Researcher: A cysteine sits among acidic and hydrophobic side chains on the helices of our target, a HEAT repeat domain-containing protein from Gammaproteobacteria.

The target sequence: MTKELSSEDCKKCIGYLLERSEDANTRVAAAESLMYCIGQAPKDALFKVLMDDSEPDYMREEAAGSLGTLWAESEIEYERLIQIQPPLLDEVLCDFDLYNLKLNKSKLGKSLNLFVERYVGRKFMA

The starting minibinder: SVAQDFKEYLLGYAEFMVKDPEKRAELKRLAERTMDSLEAAGASSETVFMSAKEIVREIRRNA

Backbone model:
Amino acid sequence: MTKELSSEDCKKCIGYLLERSEDANTRVAAAESLMYCIGQAPKDALFKVLMDDSEPDYMREEAAGSLGTLWAESEIEYERLIQIQPPLLDEVLCDFDLYNLKLNKSKLGKSLNLFVERYVGRKFMA
Amino acid sequence: SVAQDFKEYLLGYAEFMVKDPEKRAELKRLAERTMDSLEAAGASSETVFMSAKEIVREIRRNA
């Protein structure tokens, strides 16, 4: 099956995701589909939903997972990553680990691994 | 294999996250059976990845 959505389909998915009155199953499918997109707009939309306390937990969780995949495939936005609180942070970090295992390689450099270890320790040991 | 690497990760995650011994054992069995079945079926790495994501979420919900 395709691993990449067209720009037009990605715009549709962003639209569905950001429409609060949209059917819940449609919003979830849109969030999941966005991990197959390219570019900044999918990341921005997923992050907006992830950080919105008024969104249902299941939507925030789905957004976190898709954002984690997009970050692992491209560039990690560290300034945003440090803003994410547990348990959603755990969703993103697990997605990094699973994505790297899927590709049988480490996309996470030594410094990122140290950052993750330090961030988790800092947030859980506070 | 990829599936066995995912299995090892999931077992460690369940051990770390789940305090209730019965729930922990149940989730570890789920991870083992799922990853072993996917490996035996020749499942793609994408299928294994998506299945592992669901198991991580289940583990976290029982943490």

How are the binder's variants judged?

Modeller: Structures and outcomes alike are computed, not measured, with each effect coming from a comparison of predicted interfaces. Every step mutates the working design, the best binder so far.

Researcher: What does Phe6 to Gln do? In the binder's first helix, Phe6 rests against target Leu98, Leu101 and Lys102.

Modeller: It is expected to reduce affinity. No reliable pose emerges, but a polar amide probably suits those leucines poorly.

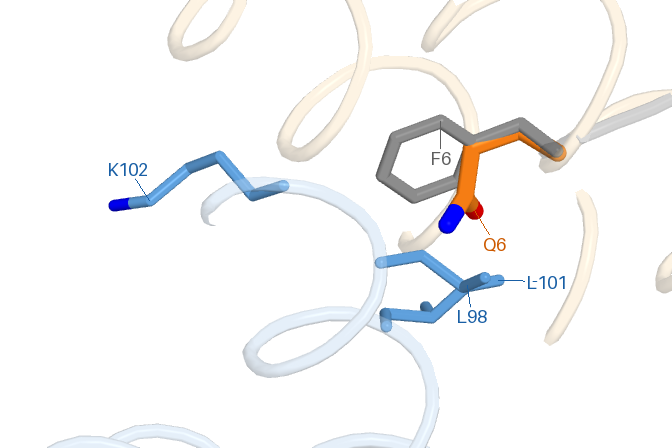
Phe6 to Gln overlaid on the earlier pose, with the old side chain gray, the new orange, and target Leu98, Leu101 and Lys102 blue. These views use one predicted model apiece and draw its polar contacts as dashes; some don't hold up in repeat predictions, and the text doesn't count them.

Researcher: And Tyr13 to Glu, Met17 to Arg, Phe49 to Tyr and Arg57 to Asn? On the target, Tyr13 meets Cys94, Met17 grazes Asp90, Phe49 contacts Leu98, Tyr99 and Lys102, and Arg57 pairs with Glu62 and Glu91.

Modeller: A large predicted loss, with no dependable pose. Added negative charge and lost salt bridges could hurt at this acidic site, but no mutation is isolated.

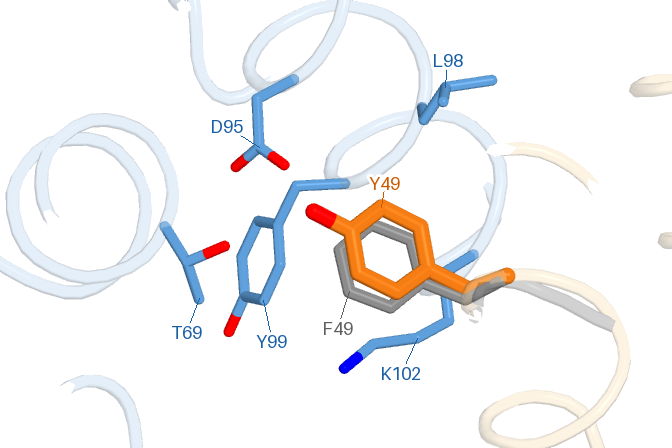
Phe49 to Tyr overlaid on the earlier pose, near target Leu98, Tyr99 and Lys102.

Researcher: What about Ser45 to Gln, Lys53 to Ile and Arg57 to Lys, in the third helix? Ser45 brushes target Lys102, Lys53 pairs with target Asp95, and Arg57 holds its glutamates.

Modeller: Predicted affinity decreases. The placement is uncertain, though removing the charge facing Asp95 may contribute.

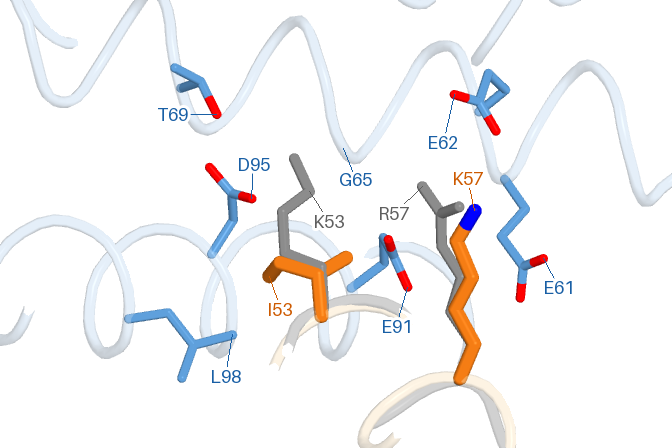
Arg57 to Lys and Lys53 to Ile overlaid on the earlier pose, near target Glu62, Glu91 and Asp95.

Researcher: And Phe6 to Ile, Arg33 to Gln and Glu54 to Arg? Only Phe6 steadily touches the target, at the leucine patch.

Modeller: The modelled interface improves greatly, and all three enter the working design. Ile6 lies against target Leu98 and Leu101, while binder Lys53 gains a hydrogen bond to the backbone of target Gly65. Isoleucine may fit better, or Arg54 may suit the acidic surroundings; their effects cannot be separated.

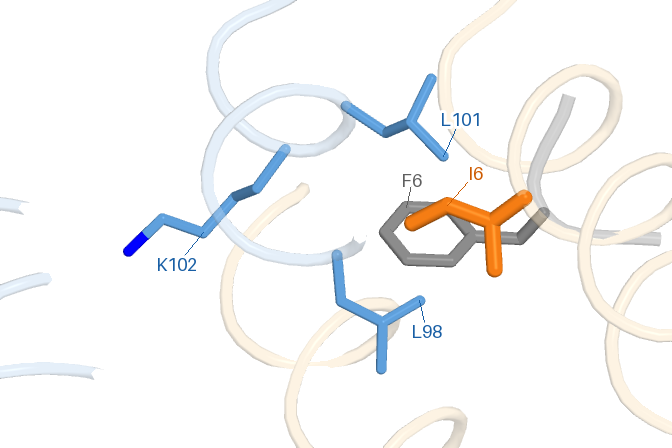
Phe6 to Ile beside target Leu98, Leu101 and Lys102.

Researcher: What of Ile6 to Asn, Tyr13 to Arg, Glu46 to Asp and Met50 to Leu? Their target partners are, respectively, the leucines, Cys94, Lys102 and Met35.

Modeller: The set is computed to be strongly unfavorable, leaving no trustworthy pose. Polarity at position 6 is one suspect.

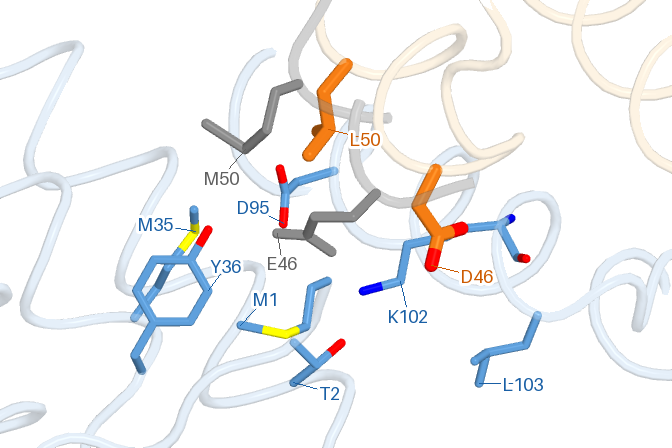
Glu46 to Asp and Met50 to Leu overlaid on the earlier pose, near target Met35, Tyr36 and Lys102.

Researcher: And Ile6 to Lys, Ser37 to Gly and Val56 to Ala? Ile6 covers the target leucines, Ser37 has no lasting contact, and Val56 meets target Cys94.

Modeller: Predicted affinity decreases sharply, and the new contacts are uncertain. Charge on the leucine patch could be responsible, or glycine could loosen the binder's second helix.

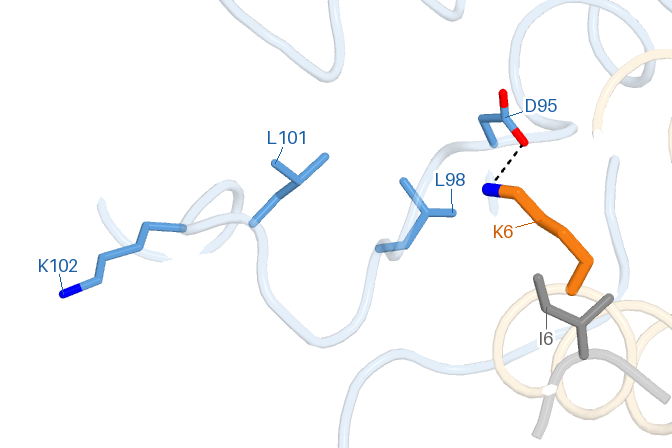
Ile6 to Lys beside target Leu98, Leu101 and Lys102.

Researcher: How about Val2 to Thr, Tyr13 to Phe, Phe49 to Tyr and Arg57 to Trp? On the target, Val2 skims Leu101, Tyr13 meets Cys94, Phe49 nestles by Thr69 and Tyr99, and Arg57 bridges Glu62 and Glu91.

Modeller: A large predicted loss, without a settled pose. Tryptophan cannot form those salt bridges, though Tyr49 also recurs from an earlier unfavorable set.

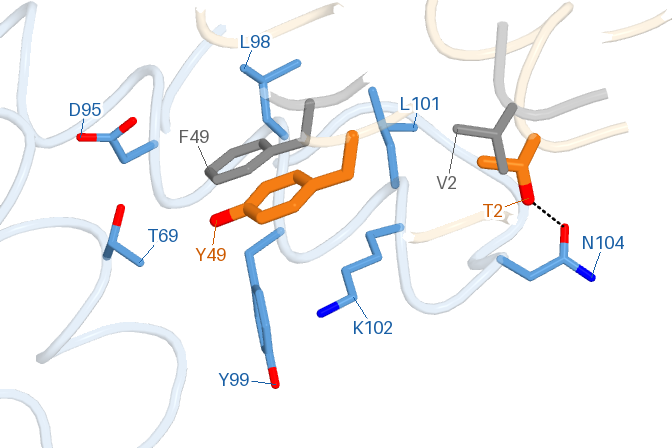
Phe49 to Tyr and Val2 to Thr with target Thr69, Tyr99, Leu101 and Lys102.

Researcher: What does Lys53 to Ala do alone? The lysine bonds to target Gly65, Thr69 and Asp95.

Modeller: It is expected to reduce affinity greatly. The pose is unresolved, but a methyl group can supply neither the hydrogen bonds nor the salt bridge, so that network probably anchors the binder.

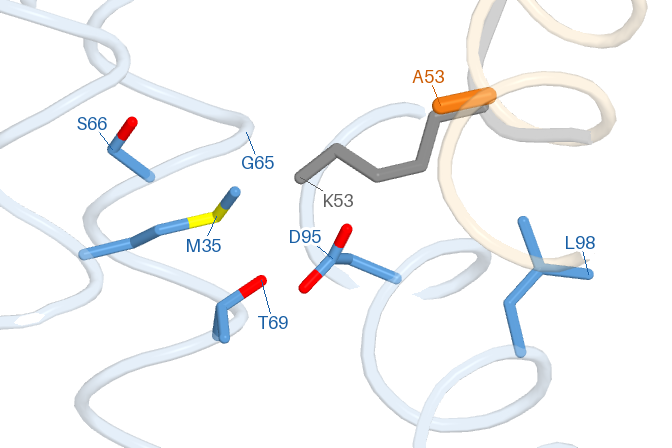
Lys53 to Ala overlaid on the earlier pose, near target Gly65, Thr69 and Asp95.

Researcher: And Arg57 to Thr, where arginine pairs with target Glu62 and Glu91?

Modeller: The modelled interface deteriorates. Thr57 hydrogen-bonds to Glu91, but a short, neutral side chain seems a poor substitute for charge pairing.

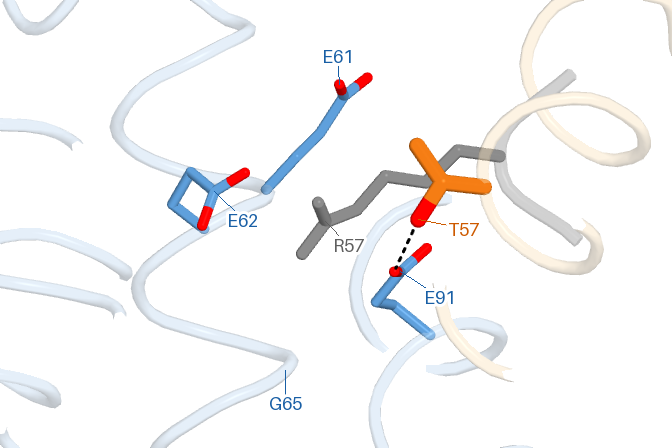
Arg57 to Thr beside target Glu61, Glu62 and Glu91.

Researcher: What about Val56 to Ala alone, where valine leans on target Cys94?

Modeller: A predicted gain, which is carried forward. Ala56 only grazes target Cys94 and Leu98, while binder Arg57 gains a hydrogen bond to target Glu61's backbone and binder Arg60 reaches target Asp90. Some other contacts disappear, but less bulk may let the helix settle better. The earlier loss involving Ala56 therefore likely reflects Lys6 or Gly37.

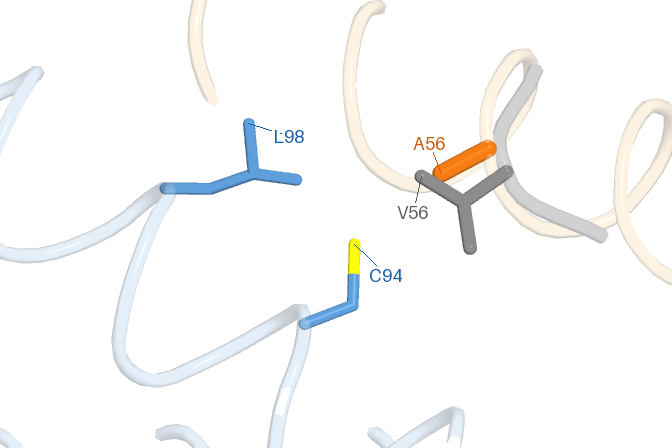
Val56 to Ala beside target Cys94 and Leu98.

Researcher: And Ile6 to Met, Tyr13 to Arg, Met50 to Leu and Lys53 to Arg? On the target, Ile6 now touches Leu101, Tyr13 meets Cys94, Met50 spans Glu32 and Met35, and Lys53 holds its polar network.

Modeller: Predicted affinity increases, and the working design takes all four. Met6 reaches target Leu98, Leu101 and Lys102. Arg13 keeps Cys94 and adds a salt bridge to target Asp90, Leu50 retains Met35, and Arg53 preserves the network. Broader packing and the extra charge pair plausibly help, though the credit stays with the set.

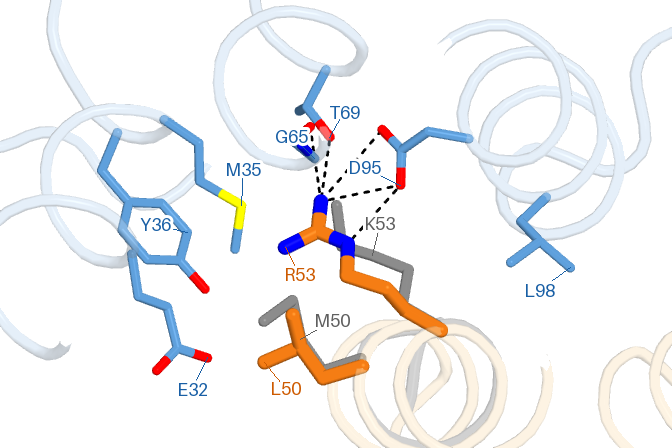
Lys53 to Arg and Met50 to Leu with target Met35, Gly65, Thr69 and Asp95.

Researcher: What of Arg53 to Phe, where arginine engages target Gly65, Thr69 and Asp95?

Modeller: It is computed to be strongly unfavorable, with no credible placement. Alanine also fares badly here, suggesting that bulk cannot replace charge and hydrogen bonding.

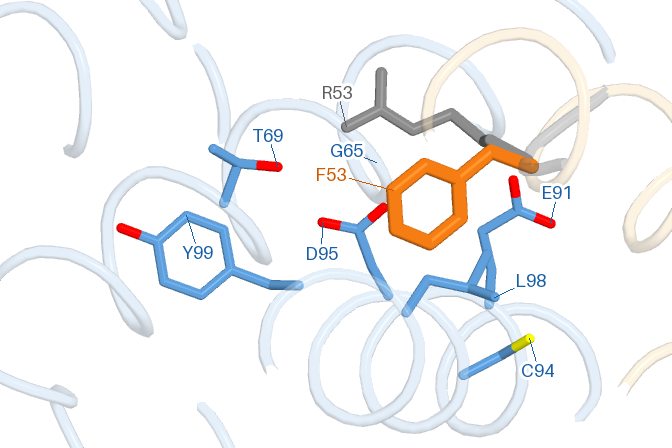
Arg53 to Phe overlaid on the earlier pose, near target Gly65, Thr69 and Asp95.

Researcher: And Phe49 to Glu, Arg60 to Asn and Arg61 to Tyr? Phe49 sits among target Asp95, Leu98, Tyr99 and Lys102; Arg60 pairs with target Asp90 and Glu91, and Arg61 with target Glu61.

Modeller: Predicted affinity decreases steeply. The geometry is unclear, but burying an acid and removing salt bridges could both be costly.

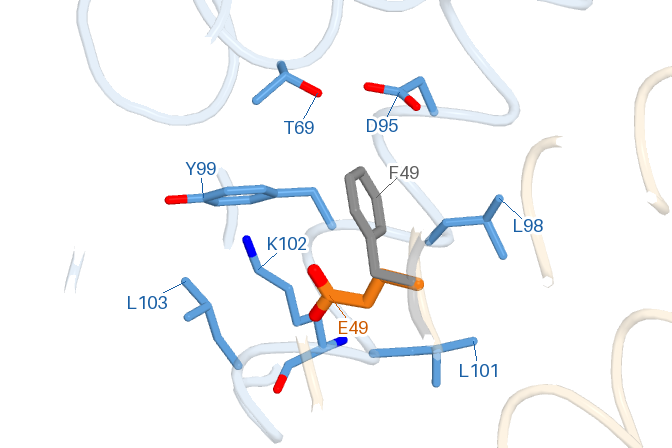
Phe49 to Glu overlaid on the earlier pose, near target Asp95, Leu98 and Tyr99.

Researcher: What does Phe49 to Tyr do alone in that same pocket?

Modeller: The modelled interface deteriorates greatly. Tyr49 hydrogen-bonds to target Thr69, while binder Arg53 loses its own bond there and binder Leu50 leaves target Met35. The hydroxyl appears to compete with the anchoring network.

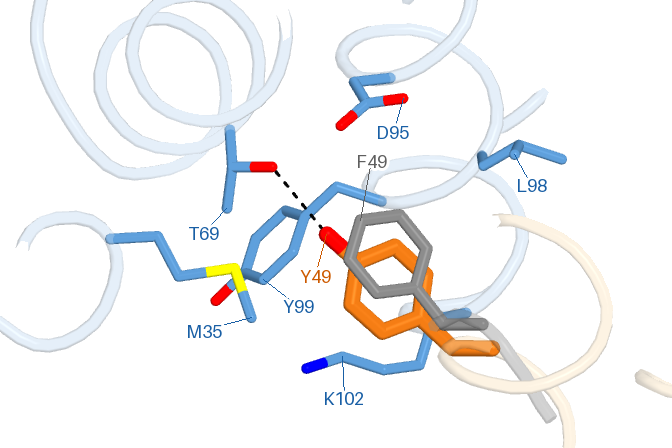
Phe49 to Tyr beside target Met35, Thr69 and Tyr99.

Researcher: And Glu46 to Asp? The glutamate hydrogen-bonds to target Tyr36 and pairs with target Lys102.

Modeller: Predicted affinity is essentially unchanged, so Glu46 stays. Asp46 keeps the salt bridge but loses Tyr36, perhaps offset by new packing nearby.

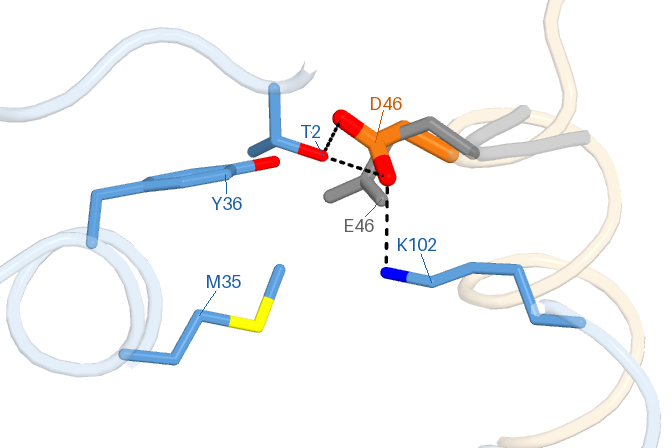
Glu46 to Asp beside target Tyr36 and Lys102.

Researcher: How about Asp5 to Ser, Gln33 to Arg, Leu50 to Gln and Arg54 to Ser? Leu50 rests on target Met35, Asp5 and Arg54 skim target Leu101 and Glu32 respectively, and Gln33 has no steady partner.

Modeller: A predicted loss. Gln50 trades Met35 for a hydrogen bond to target Tyr36, and binder Arg53 loses target Gly65. Reduced hydrophobic packing or the missing charge at 54 might explain it.

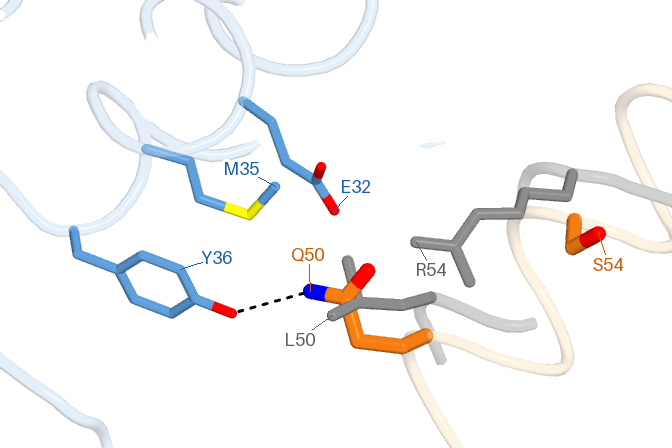
Leu50 to Gln and Arg54 to Ser with target Glu32, Met35 and Tyr36.

Researcher: Which design ranks highest overall?

Modeller: The one carrying Met6, Arg13, Gln33, Leu50, Arg53, Arg54 and Ala56. Its interface is confidently modelled, with a large predicted gain over the start.

Its sequence: SVAQDMKEYLLGRAEFMVKDPEKRAELKRLAEQTMDSLEAAGASSETVFLSARRIAREIRRNA

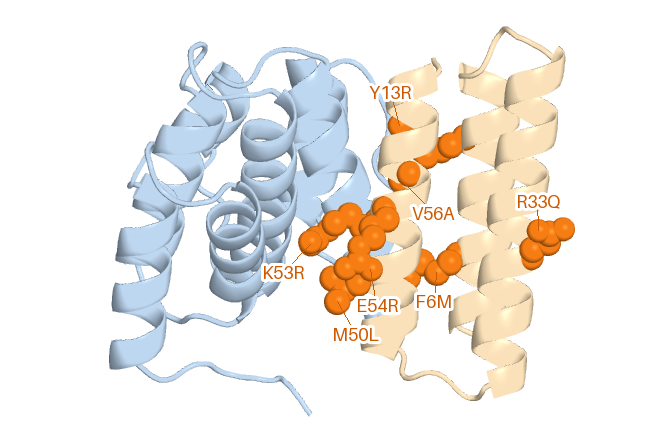
The final complex, with the target pale blue, the binder pale orange, and side chains differing from the start as orange spheres.

Researcher: So what does this target want from a binder?

Modeller: The predictions favor hydrophobic packing bordered by positive charge. Binder Phe49 and a nonpolar residue at 6, such as Met or Ile, cover the patch around target Leu98, supported by binder Tyr9 and Ala52. Position 53 needs Lys or Arg to reach target Gly65, Thr69 and Asp95.

Binder arginines at 13, 57, 60 and 61 meet the target's acids, though only 57 is tested alone. Alanine is preferred to valine at 56, Leu or Met at 50 covers target Met35, and either acid serves at 46. The predictions argue against polar residues at 6, against removing the charge at 53 or 57, and against even an added hydroxyl on Phe49.